Biochemist: The target is a DUF1573 domain-containing protein from Bacteroides, and the binder is an antibody Fv.

Target: MISENLIDLGEFFLTIPQHCTFTLKNVGDDLLVIDDVITSCGCTSVVYSREPVQPGKSLDLAVTYKADHPEHFNKTITVYCNVPDSPLQLKITGDAQ

Starting design: VH: DVQLKQSGPGLVQPSQSLSITCTVSGFSLTSDEVHWVRQSPGKGLEWLGVIWGQGLTVYNAAFISRLTISKDNSKSQVFFKMNSLQANDTGIYYCGRGIPARAIDYWGQGTSVTVSS VL: DIQMTQTTSSLSASLGDRVTISCRASQDINNRLNWYQQKPDGTVKLLIYYATNLQSGVPSRFSGSGSGTDYSLTISNLEQEDIATYFCQQTFITTSTFGGGTKLEIK

Backbone model:
């Protein structure tokens, strides 16, 4: 289960990294294993633990976004894990100036 | 450079224990998991288990009663111990570094194990 | 357990050929499938992860495809160095399993 699947980073100046966190909770009875996390561009990076998540526990996906030119953006983070609904799609949006 | 170097005996008596040490370099055992896989004439490749960075282990159900995987992070060593070996446990035993997708990108050189009689 | 079947155990092809190696799962594994190459000297190399993603350093003549229960590894423009045995691996559940392997020879 995901706390939310879209985060709007708002308006910010170029070269100032933006940070946000997605939280995945294991609501099942088995270990939750993150197989891979893929970003739609190199401007987005994700840090997370590959340790399996025990039932009732949560995992944080720490996201950093760095814009190198002005734009309104919509970037996708794809999370592959051992659940039937995988891959999970997360999005970040915002306006870099 | 990522390397996994294996040691341990090649010839084992029936019902004896197998111990293999996998010494790693180029990555940290506190962050990256290590898998164990064997290759035998009768069963091909078999995944045996994994130890993750914080020490959680998962074993193939067929081996859970006789297999223990442990590690010493400060020595960069992973330990594989399997009890009660029989003739059908003959094969080549590998350790390997896990990466995302639970794939194994770097493999040790293998430890050839023969269970005599 | 999830069984992985590679029905072709041995395959012969000519240099330059396009070769396809099949792998079938006993249940839907939702693209949780990796491919490995084992050379005659025993060394093992990861080729494909998550059914279609090419591992860094692997030549682009290798590709993976498939979904559900049926997956394939394709080698286009076969080269001498591709003499090896190819294994699939499912990672859908926490305990992994491998296919029986397909030995590729060049005639």

How does the antibody sit?

Structural biologist: The structures and binding outcomes here are all predictions, with no measurements behind them. Numbering runs sequentially along each chain. Heavy D32 and E33 form salt bridges with target R50, while heavy W52 lies against target R50, E51 and P52. Target D35 pairs with heavy R102 and light R32, and its backbone hydrogen-bonds to that of heavy A101. This design is our first reference.

Biochemist: Does heavy E33G gain or lose affinity?

Structural biologist: It is predicted to lose affinity. Glycine cannot keep the salt bridge to target R50, and the mutant has no reliable pose, suggesting that this charge pair helps anchor the antibody.

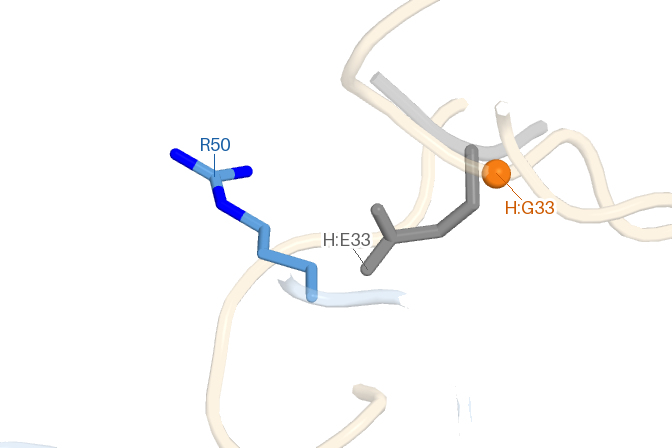
Heavy E33G beside target R50, with the old side chain gray, the new residue orange and the target blue. In every panel, a dashed line is a polar contact in that particular model; a bond that most other predictions lack is treated as absent in the text.

Biochemist: Would combining heavy A101H, light R32L and light T95S improve on the reference?

Structural biologist: Yes, a predicted improvement, and it becomes the reference. Light L32 rests against target D35, giving up arginine's salt bridge and its hydrogen bonds to target C81 and S86. Heavy H101 only grazes D35, losing the backbone bond, and light position 95 makes no lasting contact either way. Heavy L56 adds packing on target E51 and Q54, but the contacts don't clearly explain the gain or single out a mutation.

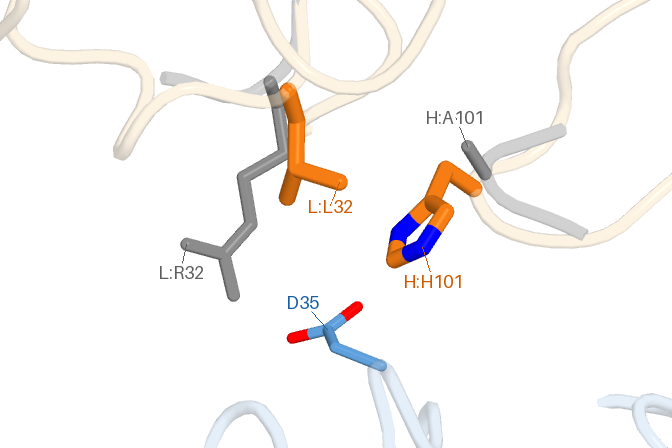
Light R32L and heavy A101H near target D35.

Biochemist: Are heavy W52M, I99W and H101Y together deleterious?

Structural biologist: Yes, severely, by prediction, and no dependable pose emerges. Heavy I99 and H101 only brushed the target, whereas W52 covered target R50 through P52. Losing that broad ring is a plausible cause, though the other mutations may contribute.

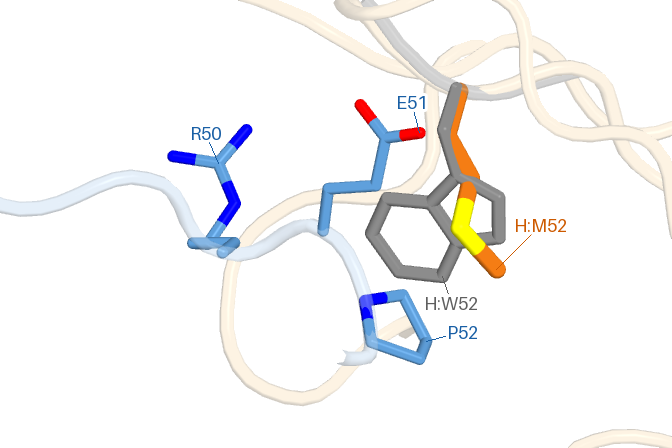
Heavy W52M with target R50, E51 and P52.

Biochemist: How would heavy T57I change the interaction?

Structural biologist: It is expected to strengthen it, so I57 joins the reference. Neither threonine nor isoleucine contacts the target consistently, so any effect is presumably indirect.

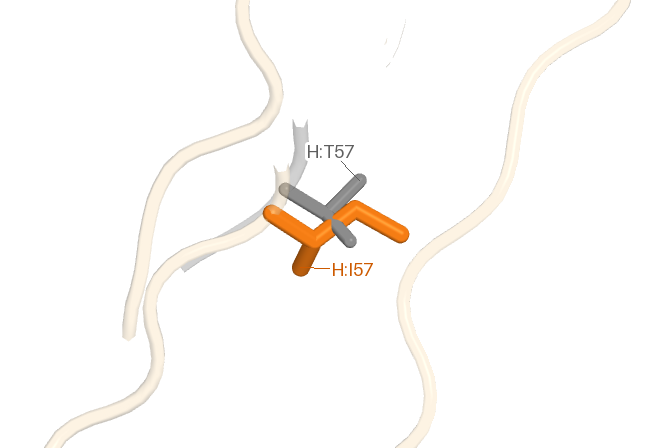
Heavy T57I, with no target residue close enough to draw.

Biochemist: Does affinity rise or fall with heavy W52N plus Q54R?

Structural biologist: Predicted affinity falls sharply, and the pose becomes uncertain. Heavy Q54 packed against target E51 and bonded to it through the backbone, which arginine could also do. Small, polar asparagine cannot match tryptophan's surface, so I suspect heavy position 52.

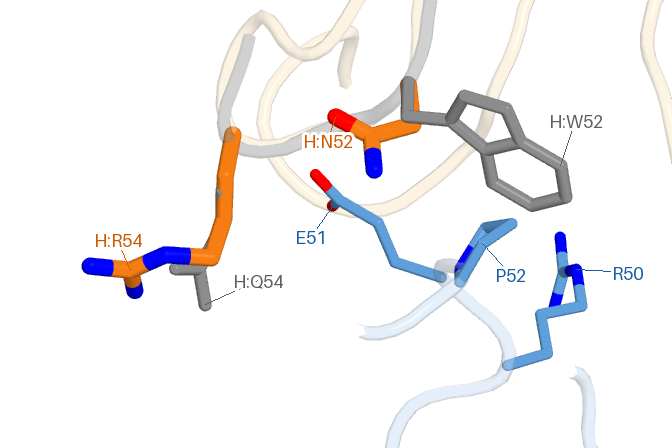
Heavy W52N and Q54R with target R50, E51 and P52.

Biochemist: Would light L32F with Y50I be a step up?

Structural biologist: No, a major predicted setback, without a trustworthy pose. Light L32 lay against target D35, and light Y50 skimmed target D36. Phenylalanine may crowd the site, or the tyrosine may matter more than its faint contact suggests.

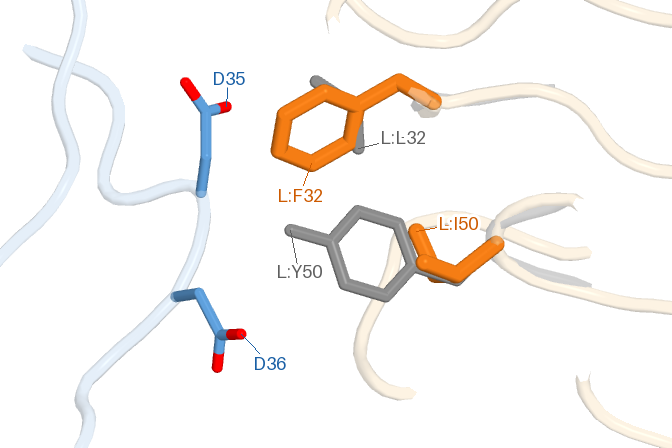
Light L32F and Y50I near target D35 and D36.

Biochemist: Is heavy H101Y harmful on its own?

Structural biologist: No, it is predicted to help, and we carry it forward. Histidine hardly reached target D35 and D36. Tyrosine packs against both, hydrogen-bonds to D36 and restores the backbone bond to D35. Its ring and hydroxyl seem to suit this acidic strand, which points to heavy W52M or I99W in the earlier triple mutant.

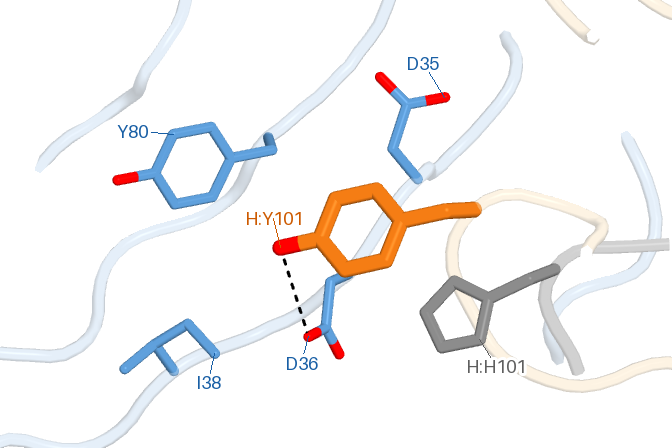
Heavy H101Y with target D35, D36, I38 and Y80.

Biochemist: What would heavy G98L do to the interaction?

Structural biologist: It would weaken it, according to the prediction. Leucine, like glycine, just brushes target R50, but heavy P100 loses its packing there and heavy Y101 loses its bond to target D36. Leucine may unsettle CDR-H3.

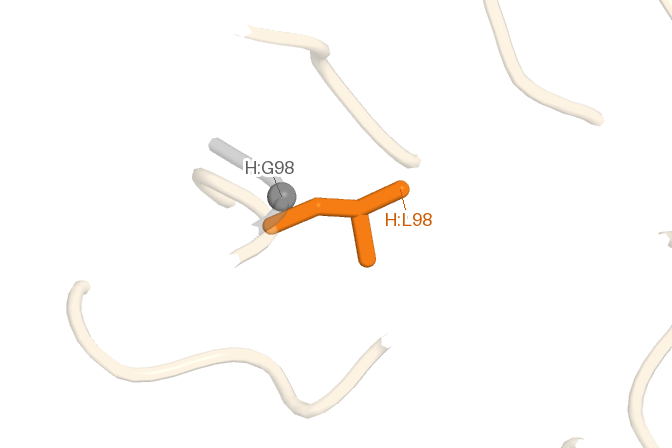
Heavy G98L, with no target residue close enough to draw.

Biochemist: Does heavy R102K gain or lose affinity?

Structural biologist: It loses predicted affinity. Arginine's salt bridge to target D35 disappears, and lysine finds no stable partner, although light T94 picks up target L31. Charge alone seems insufficient; arginine's reach and forked hydrogen-bonding tip probably matter.

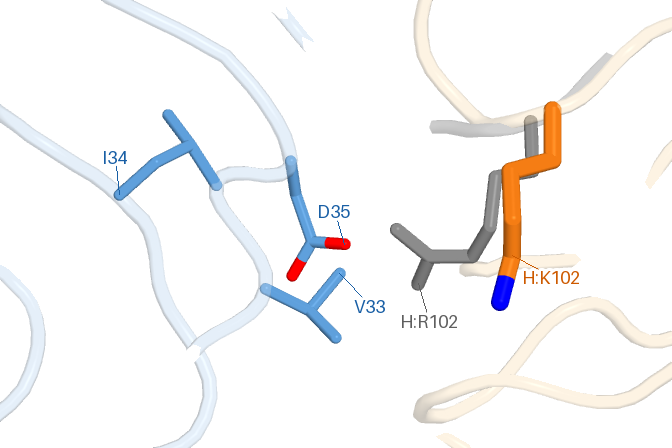
Heavy R102K with target V33, I34 and D35.

Biochemist: Would heavy Y101N, heavy R102F and light Y50L make a better reference?

Structural biologist: No, a large computed setback, with no convincing pose. The mutant removes both the ring covering target D35 and D36 and the charge pairing with D35. Light Y50 only grazed target Y80, so I suspect the heavy mutations more.

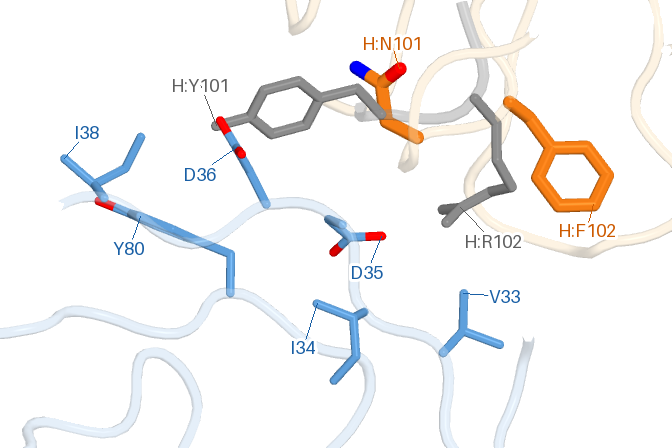
Heavy Y101N and R102F near target D35, D36 and Y80.

Biochemist: Is heavy S31G with G98Q deleterious?

Structural biologist: No, it is predicted to be about neutral, and the reference stays. Both positions lose faint contacts with target R50. The pose shifts, with heavy W52 trading target R50 and E51 for V33. A side chain at heavy position 98 can apparently be accommodated, at least in this pairing.

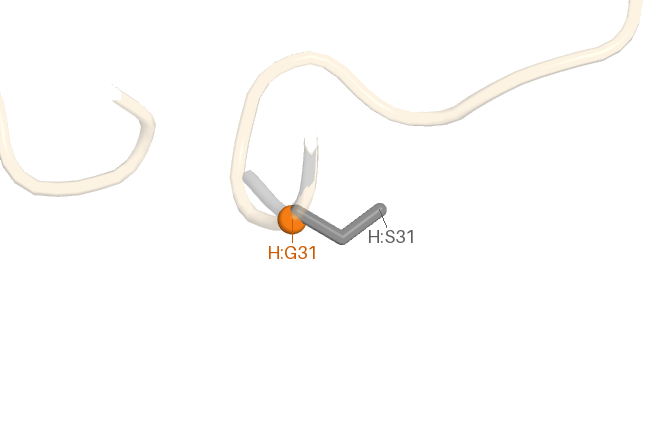
Heavy S31G, with no target residue close enough to draw.

Biochemist: How would heavy G55N with L56M affect binding?

Structural biologist: Modelled binding is much weaker, and the placement is unreliable. Heavy G55 made a backbone bond to target E51, while heavy L56 packed against target E51 and P52. The turn may need glycine's flexibility or leucine's branched shape; this pair cannot tell us which.

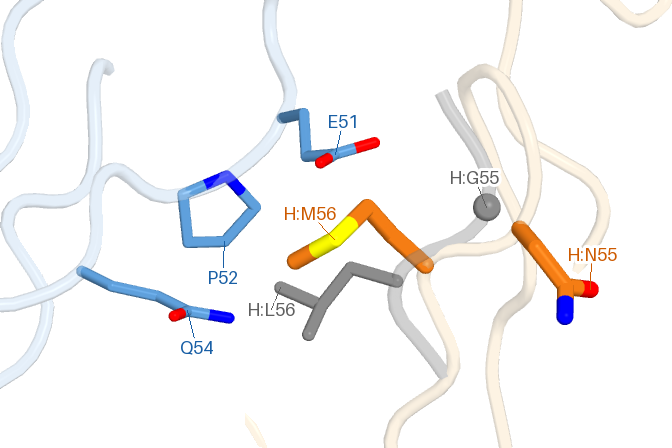
Heavy G55N and L56M with target E51, P52 and Q54.

Biochemist: Is affinity gained or lost with heavy E33R, heavy P100E and light L32E?

Structural biologist: Much is lost in the prediction, along with any clear pose. Arginine replaces the glutamate that paired with target R50. The new glutamates replace residues lying against target D36 and D35. Like charges could repel at all three places.

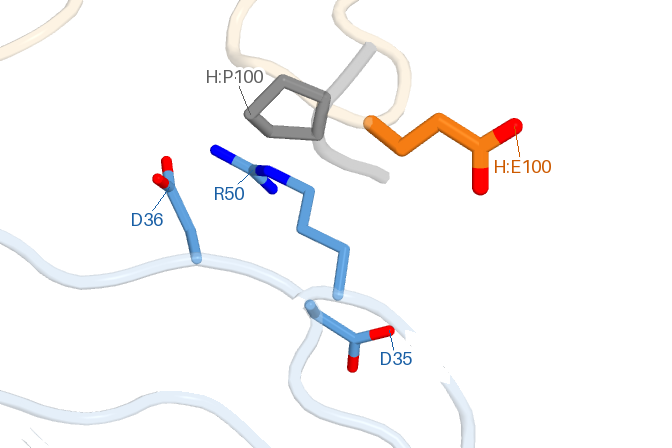
Heavy P100E with target D35, D36 and R50.

Biochemist: Would switching to heavy G53L improve things?

Structural biologist: No, it is a lateral move by prediction, so we keep the reference. Glycine scarcely met target E51; leucine bonds to it through the backbone and packs against target S49. There seems to be room here, but added contacts need not bring a gain.

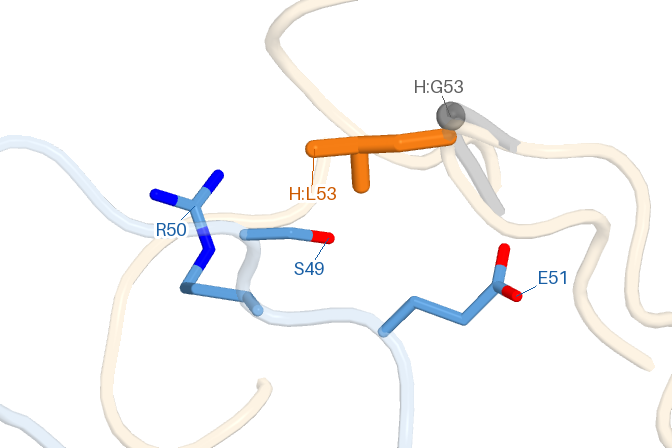
Heavy G53L with target S49, R50 and E51.

Biochemist: Does heavy G98W with R102Y hurt binding?

Structural biologist: Yes, predicted binding suffers badly, and no firm pose is found. Tyrosine cannot replace the salt bridge to target D35, and tryptophan may be too large where glycine only skirted target R50.

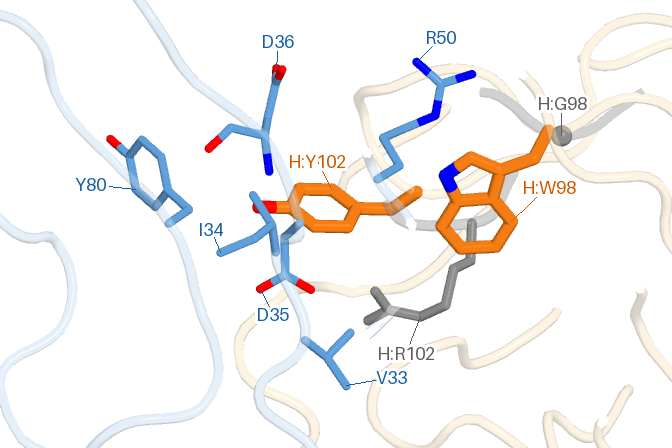
Heavy G98W and R102Y near target D35, D36 and R50.

Biochemist: How would heavy G53S with Q54R change the interaction?

Structural biologist: It is predicted to strengthen it, giving a new reference. Serine turns a marginal contact with target E51 into a hydrogen bond. Arginine keeps glutamine's backbone bond and packing there, and its charge may suit the glutamate, though no salt bridge appears. Heavy W52 moves from target R50 and E51 toward V33. Neither mutation can take sole credit, but Q54R is tolerated here, adding to my suspicion of heavy W52N earlier.

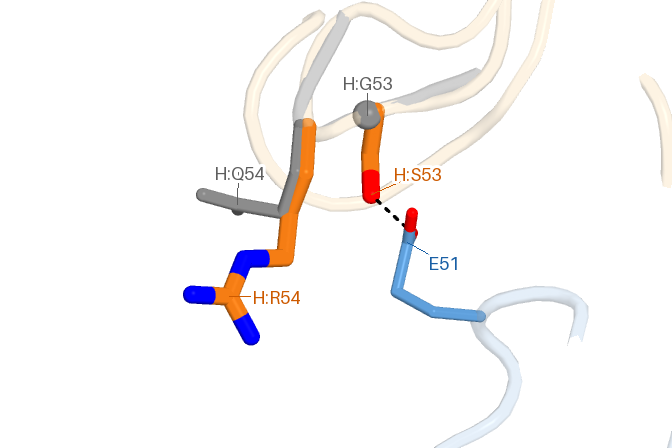
Heavy G53S and Q54R beside target E51.

Biochemist: Does heavy P100E with light L32H gain or lose affinity?

Structural biologist: It loses a great deal of predicted affinity. Proline packed against target D35 and R50; glutamate instead sits close to the like charge of target D36. Light position 32 trades packing on target N82 for packing and a hydrogen bond with D35. The pose shifts, and heavy S53 loses its bond to target E51. Repulsion is a likely cause, though not isolated.

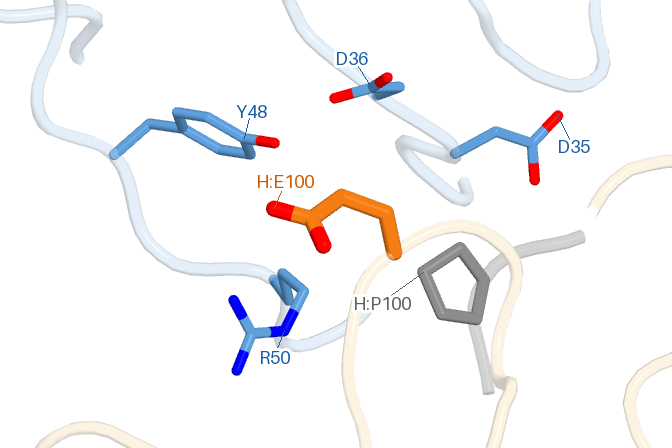
Heavy P100E with target D35, D36, Y48 and R50.

Biochemist: Which design comes out best overall?

Structural biologist: The one carrying heavy G53S, Q54R, T57I and A101Y, with light R32L and T95S. It has a confidently modelled interface and is predicted to bind far better than the start.

Final design: VH: DVQLKQSGPGLVQPSQSLSITCTVSGFSLTSDEVHWVRQSPGKGLEWLGVIWSRGLIVYNAAFISRLTISKDNSKSQVFFKMNSLQANDTGIYYCGRGIPYRAIDYWGQGTSVTVSS VL: DIQMTQTTSSLSASLGDRVTISCRASQDINNLLNWYQQKPDGTVKLLIYYATNLQSGVPSRFSGSGSGTDYSLTISNLEQEDIATYFCQQTFITSSTFGGGTKLEIK

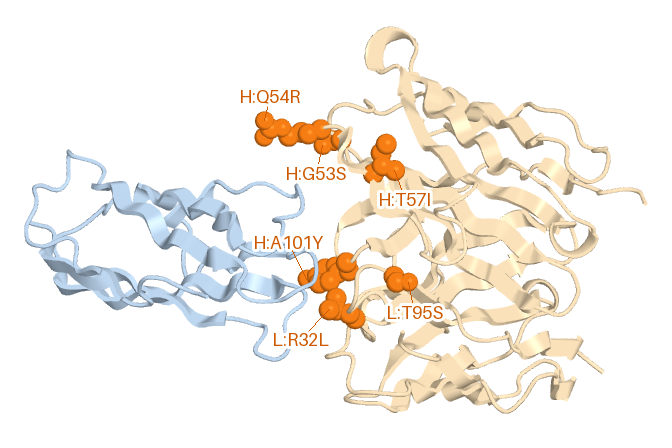
The final complex, with the target pale blue, the binder pale orange and side chains that differ from the start as orange spheres.

Biochemist: So what does this target want from a binder?

Structural biologist: The predictions favor two charged anchors: acidic heavy D32 and E33 for target R50, and arginine at heavy 102 for target D35. Against the acidic strand, they favor heavy Y101's ring and uncharged heavy P100. Around target V33, E51 and P52, they favor broad heavy W52, hydrogen-bonding S53 paired with R54, and hydrophobic L56. On the light chain, N30, L32 and F92 meet the target loop from N82 to S86, Y50 rests on target Y80, and T94 bonds to target D30, though none is tested alone.

They disfavor removing heavy E33's charge, replacing heavy R102 even with lysine, and putting leucine at heavy 98. With less certainty, since the mutations come in groups, they also argue against shrinking heavy W52, altering heavy G55 and L56 together, and placing acids near target D35 and D36.